The target is small ubiquitin-related modifier 2-like, a SUMO-family protein from Ipomoea, and the sequence used may be one domain of it. The site spans a face formed by several strands, the loops beside them and the glycine-rich C-terminal tail.

Target sequence: MSGDDRMIELFILFHQDGIRSKVRCRRDKMTKILLVAYCDKKQLEYGDIRFLYEGKRLPVKKTPNEMGMKDGDEIEAFMNVQGGGLLAI

Starting design, a helical minibinder of 91 residues: SAADLSKEEKRELTREIYNKILKKVKEIQAKARKKGSSPEKILKAYEKLFGSLIKQAKELGLEVAEAALKELFEDLKKDVEKLKAALAAAQ

This is the structural model for those sequences.
């Protein structure tokens, strides 16, 4: 492994625009940190985005190491139904 | 058939199906708010909508779409339960 072994390179595919973004983060830090940074850069509200990994909602407090993520893995991002649906109106 | 779809075609169909379900869910919610629909009526509308589109995603081999629809459906069922509890508390 060339480069920093503490780092992992992932992709986030935002399905609403079809844009696949390369992202880099610490293997030993919780994934939420990466996802919040991604949303900030894309000018999206973190709470508006659903993140899936391997067909399941991504457990954002777990680290890439804890989830067994590998370099080149893809996270799927989708818009959520805004405002929490029935109660937020 | 599902066997003939490229990765790019699957991504495009996934986006289309998901955008369609977001639009339809917003319409169900807007109608329910305007008419004061019961939690049971709202749940039935979700079940019909998601059942149809999950089946379609499965038949097309759209595993990402199927997963995304199932996860969204679970959250929407939780929203119906929250509405039910809120209405009970208001009684």
């Amino acid at each position: 492994m060339s480069g920093d072994d503490r780092m992992i390179e992932l992709f986030i595919l935002f399905h609403q625009d079809g844009i696949r973004s390369k992202v880099r983060c610490r293997r030993d830090k919780m994934t939420k940190i990466l996802l919040v940074a991604y949303c900030d850069k894309k000018q999206l509200e973190y709470g508006d985005i659903r993140f899936l990994y391997e067909g399941k909602r991504l457990p954002v407090k777990k680290t890439p190491n804890e989830m067994g993520m590998k370099d080149g893995d893809e996270i799927e991002a989708f818009m959520n139904v805004q405002g929490g649906g029935l109660l937020a109106i | 058939s599902a066997a003939d779809l490229s990765k790019e075609e699957k991504r495009e169909l996934t986006r289309e199906i998901y955008n369609k379900i977001l639009k339809k869910v917003k319409e169900i919610q807007a109608k329910a708010r305007k008419k004061g629909s019961s939690p049971e009526k709202i749940l039935k509308a979700y079940e019909k909508l998601f059942g149809s589109l999950i089946k379609q995603a499965k038949e097309l081999g759209l595993e990402v779409a199927e997963a995304a629809l199932k996860e969204l459906f679970e959250d929407l069922k939780k929203d119906v339960e929250k509405l039910k509890a809120a209405l009970a508390a208001a009684q």

All structures and outcomes here are computed predictions, and none was measured at the bench.

At the start, the binder's Thr14 and Tyr18 on helix 1 and Val64 and Ala68 on helix 3 surround target Phe78. Helix 1 also meets the target's His15 and Gln16, while helix 3 runs past its Arg50 and Arg57.

The first mutant changes Lys26 to Glu on helix 1 and scores above the starting design. The lysine has no stable partner, whereas the glutamate rests against target Gln82 and hydrogen-bonds to its backbone. A carboxylate can accept a bond from a backbone amide, which may help anchor the tail. This becomes the working design.

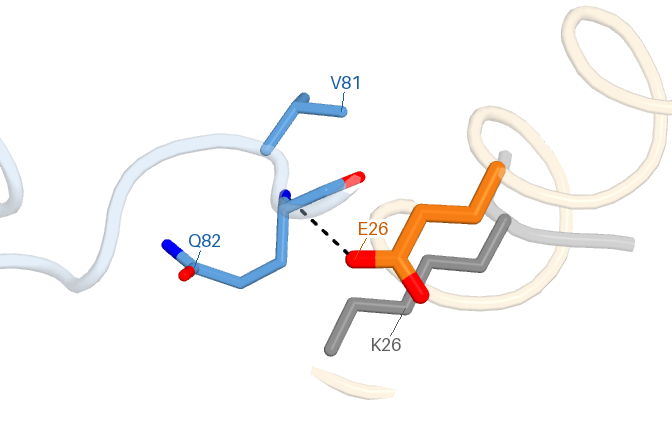
Lys26 to Glu beside target Val81 and Gln82, with the old side chain in gray, the new one in orange and target residues in blue. Dashes in these pictures mark polar contacts in a single prediction; the discussion ignores those that don't recur across predictions.

Mutating Glu71 to Asp on helix 3 is predicted to strengthen binding. The glutamate meets target Arg50 and Arg57 through hydrogen bonds involving backbone atoms. The aspartate forms salt bridges with both and keeps the contact with target Leu52, so the shorter side chain seems to place its charge better. The working design now carries Glu26 and Asp71.

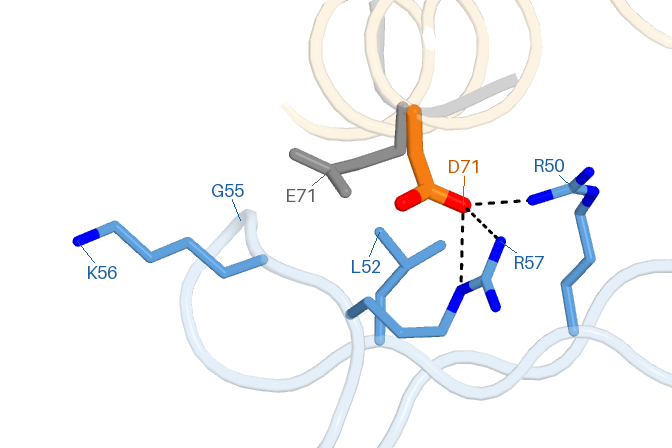
Glu71 to Asp among target Arg50, Leu52 and Arg57.

With Glu66 to Ile, also on helix 3, the mutant scores level with the working design. Neither side chain makes lasting contact with the target, which probably explains why losing the charge matters so little. Glu66 stays.

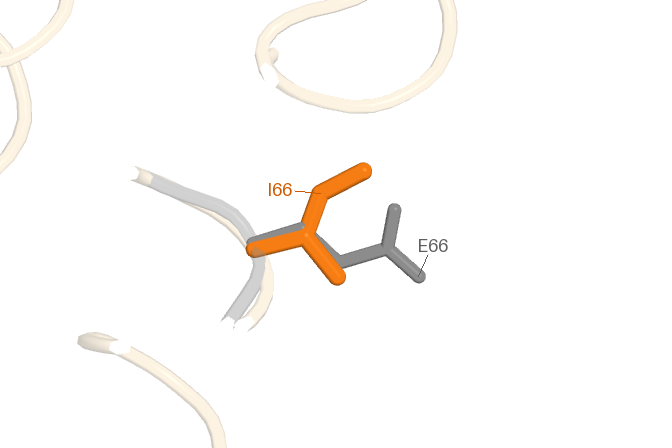
Glu66 to Ile, with no target residue near enough to draw.

Combining Glu26 to Lys, Ala67 to Gly and Asp71 to Glu is predicted to destabilize the complex greatly. Lys26 gives up the bond to target Gln82, and Glu71 keeps a salt bridge to target Arg57 but not Arg50. On helix 3, Gly67 only grazes target Gly55, where the alanine sits snugly, and glycine also tends to loosen helices. The share of each mutation is unclear, and none is kept.

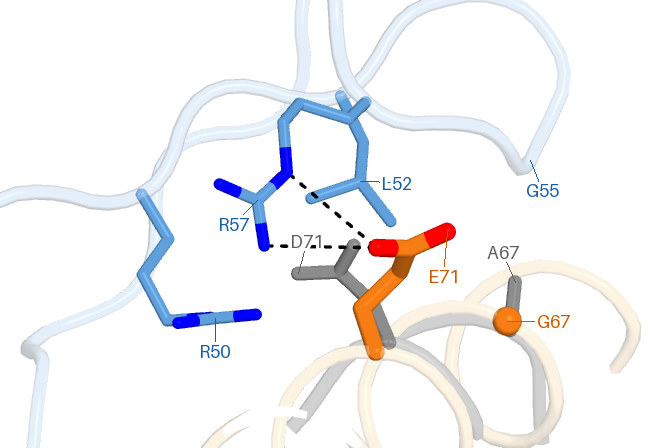
Asp71 to Glu and Ala67 to Gly, with target Arg50, Leu52, Gly55 and Arg57.

Val80 to Thr on helix 3 leaves the prediction essentially unchanged. The two side chains are similar in shape and both merely brush target Leu86, so a hydroxyl here appears to have little to gain or disturb. The working design retains valine.

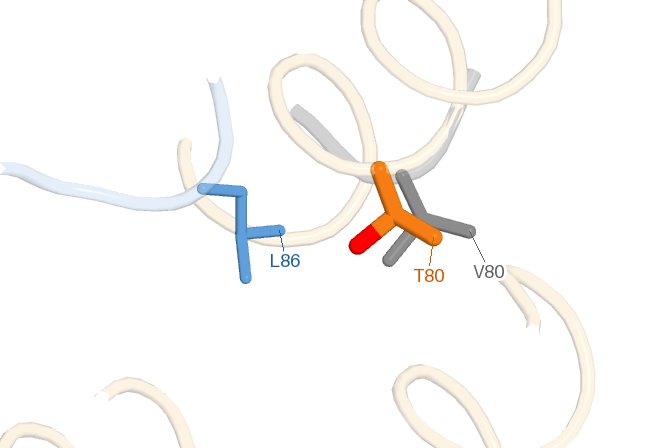
Val80 to Thr near target Leu86.

Changing Arg15 to Trp on helix 1 is predicted to weaken binding. Both residues lie against target His15 and Gln16, but the mutant loses the hydrogen bond from binder Asn19 to Gln16. The rigid indole may fit this polar loop less well than a flexible arginine. Arg15 is kept.

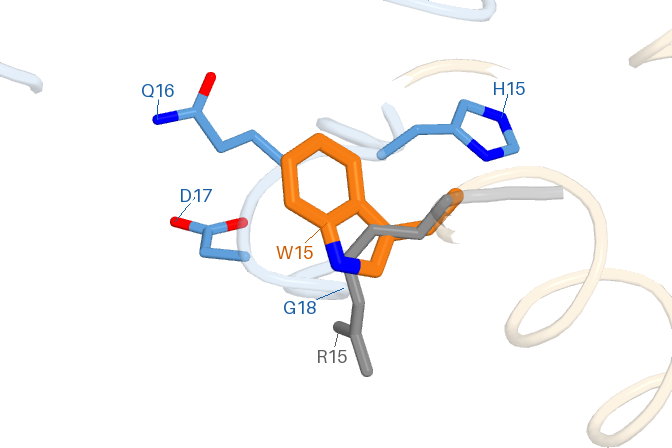
Arg15 to Trp alongside target His15, Gln16, Asp17 and Gly18.

The Ala68 to Pro mutant comes out far behind in the prediction. Proline retains alanine's contact with target Phe78 and adds one with Leu52, so the contacts do not explain the drop. A likely cause is strain in helix 3, since proline lacks the amide hydrogen that helical bonding needs. The mutation is discarded.

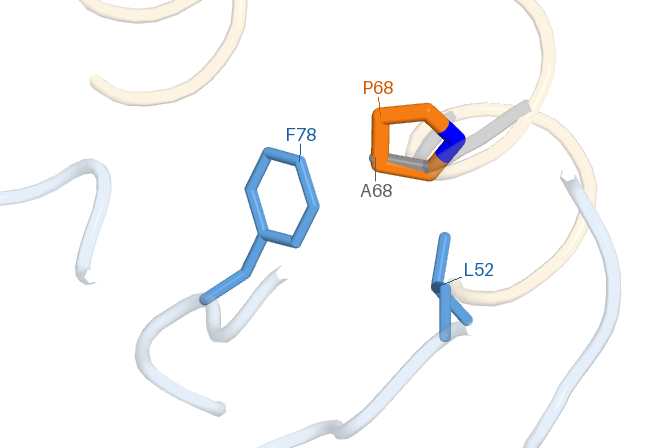
Ala68 to Pro next to target Leu52 and Phe78.

Together, Ile42 to Val, Ala68 to Glu and Asp75 to Ser score far below the working design. Beforehand, Ile42 on helix 2 touches target Leu86, Ala68 touches target Phe78, and Asp75 on helix 3 pairs with target Arg50 and Arg57. The mutant cannot be placed reliably on the target, so its contacts are unknown, and this result alone singles out no mutation. All three are dropped.

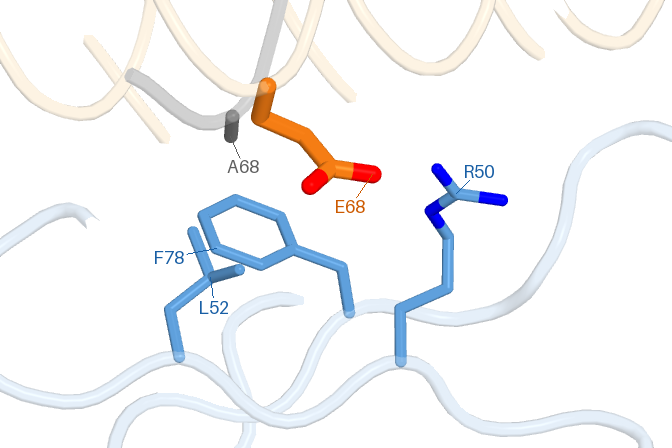
Ala68 to Glu, one of the three mutations, with target Arg50, Leu52 and Phe78.

On its own, Ala68 to Glu is predicted to diminish binding sharply. Again no dependable binding pose emerges. Alanine's methyl group sits against target Phe78, where a longer, charged side chain probably fits poorly. This mutation suffices for a loss like the previous one, though that does not show Val42 or Ser75 to be harmless. Ala68 remains.

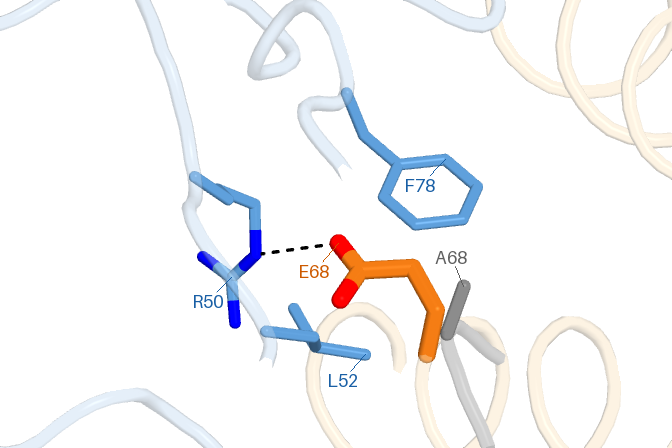
Ala68 to Glu alone, with target Arg50, Leu52 and Phe78.

A mutant carrying Glu16 to Gln, Glu26 to Gln and Asp71 to Glu comes out behind in the prediction. Position 16 on helix 1 has no persistent target contact either way, and Gln26 preserves the backbone bond to target Gln82, though with less packing. Glu71 loses the salt bridges to target Arg50 and Arg57. That is the likeliest cause, given the earlier single mutation at 71, but the others may contribute. The working design stands.

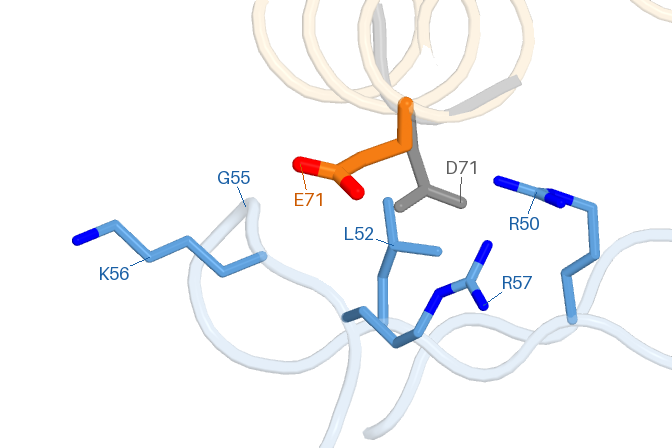
Asp71 to Glu among target Arg50, Leu52 and Arg57.

Ala67 to Arg, Asp75 to Lys and Asp79 to Thr, all on helix 3, are together predicted to destabilize the complex severely. In the working design, Ala67 rests on target Gly55, Asp75 pairs with target Arg50 and Arg57, and Asp79 skims target Leu86. The mutant's placement is too uncertain to read contacts from. Adding positive charge and removing negative charge near those arginines plausibly causes repulsion, but the effects cannot be separated. None is carried forward.

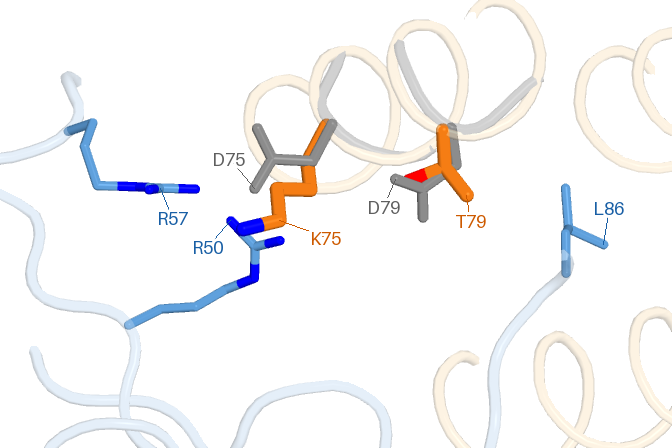
Asp75 to Lys and Asp79 to Thr, overlaid on the earlier design's pose, with target Arg50, Arg57 and Leu86.

Shortening Val25 to Ala on helix 1 makes no appreciable difference to the prediction. Alanine nearly loses valine's contact with target Val81, but binder Glu26 and Leu76 now touch that residue and may compensate. Val25 stays in place.

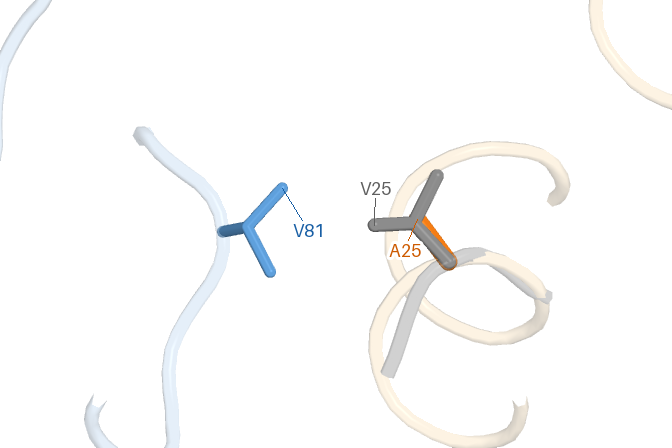
Val25 to Ala beside target Val81.

The Thr14 to Phe mutant scores far below the working design. The ring keeps threonine's contact with target Phe78 and also reaches target His15, so no lost contact accounts for the result. It may be too bulky for helix 1 to settle well here. Thr14 is retained.

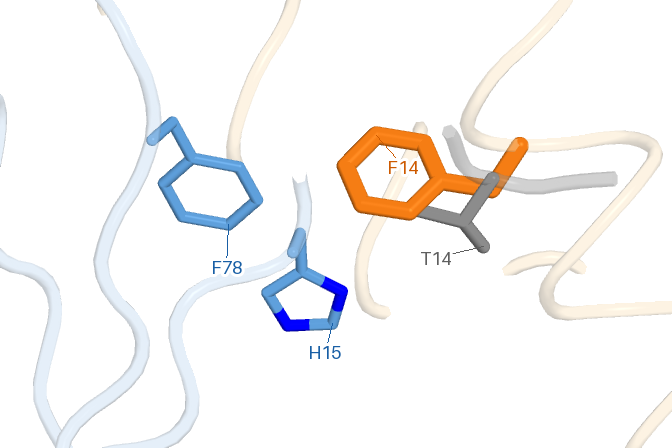
Thr14 to Phe with target His15 and Phe78.

Mutating Tyr18 to Gly is predicted to weaken binding greatly. Tyrosine lies against target Phe78 and hydrogen-bonds to the backbone of target Met79, and glycine does neither. Binder Asn19 and Glu26 also lose their hydrogen bonds to the target, suggesting that the tyrosine helps seat much of helix 1. Tyr18 stays.

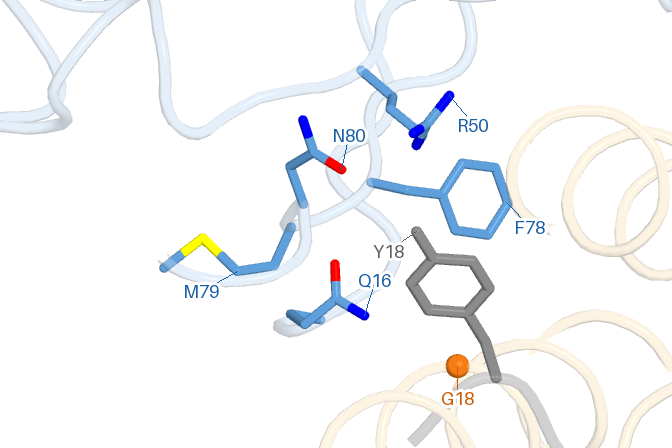
Tyr18 to Gly near target Gln16, Phe78 and Met79.

With Leu22 to Gln, Ile42 to Leu and Val64 to Arg, one on each helix, the mutant comes out far behind in the prediction. Gln22 keeps target Val81 but loses Met79, and Leu42 leaves target Leu86. Arg64 trades valine's packing against target Glu76 and Phe78 for glancing contacts, mostly with glutamates. The binder shifts and its Thr14 also leaves Phe78. Lost nonpolar packing is a plausible cause, though no mutation is isolated. All three are discarded.

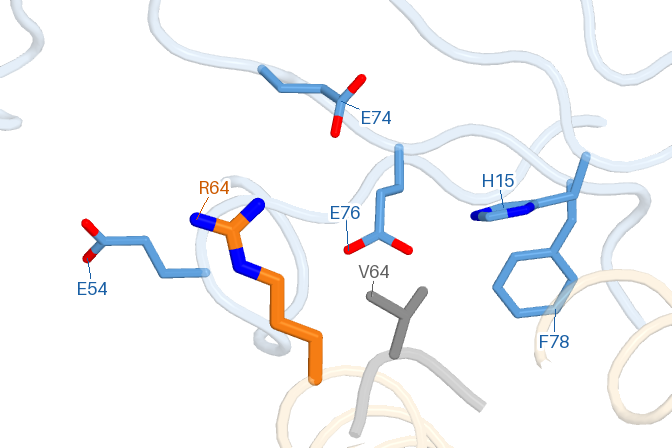
Val64 to Arg with target Glu54, Glu74, Glu76 and Phe78.

Combining Lys7 to Ala and Arg11 to Ile on helix 1 with Asp79 to Glu on helix 3 is predicted to boost binding. Position 7 has no regular partner before or after. Ile11 keeps the contact with target Leu13 while removing a positive charge near target Arg20. The longer Glu79 lies against target Leu86 and hydrogen-bonds to its backbone, where aspartate hardly reaches. Less repulsion and a better grip on the tail may both help, and all three mutations are kept.

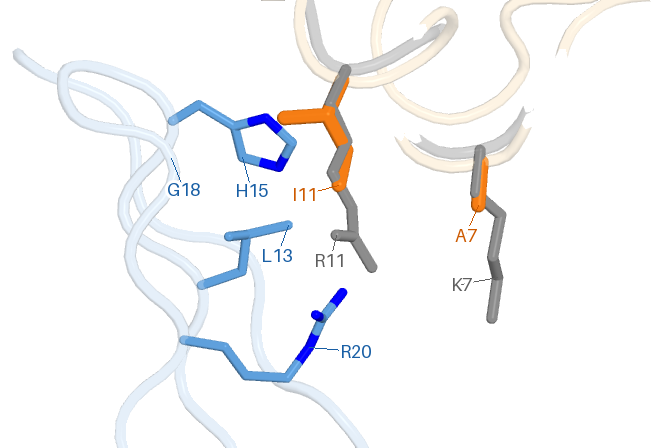
Arg11 to Ile and Lys7 to Ala, with target Leu13, His15, Gly18 and Arg20.

This mutant is the best design overall and scores far above the start. It carries Ala7, Ile11, Glu26, Asp71 and Glu79.

Final design: SAADLSAEEKIELTREIYNKILKKVEEIQAKARKKGSSPEKILKAYEKLFGSLIKQAKELGLEVAEAALKDLFEDLKKEVEKLKAALAAAQ

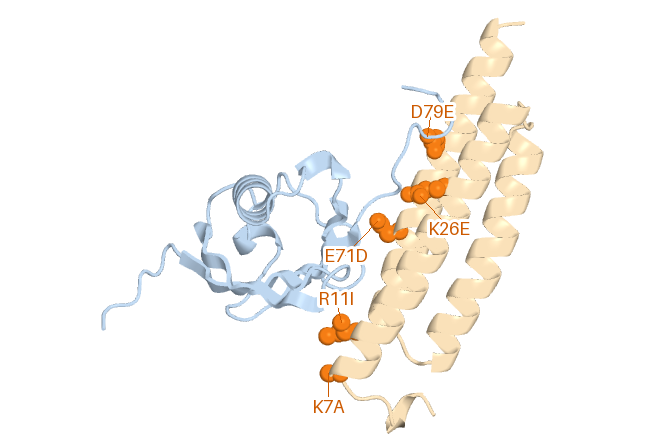
The final complex, with the target in pale blue, the binder in pale orange and side chains that differ from the start as orange spheres.

The predictions favor a close fit around target Phe78, with the binder supplying a tyrosine at 18 that also bonds to the target's backbone, small side chains at 14 and 68, and probably a nonpolar one at 64. Target Arg50 and Arg57 suit acidic partners, with aspartate preferred over glutamate at binder position 71 and probably useful at 75. Along the tail, the predictions favor glutamates that reach the backbone from binder position 26 and, less certainly, 79. A neutral, nonpolar residue at 11 may also help, while 25, 66 and 80 tolerate the substitutions tried. They disfavor large aromatics at 14 and 15, glycine at 18, proline or glutamate at 68, and probably positive charge facing the target's arginines.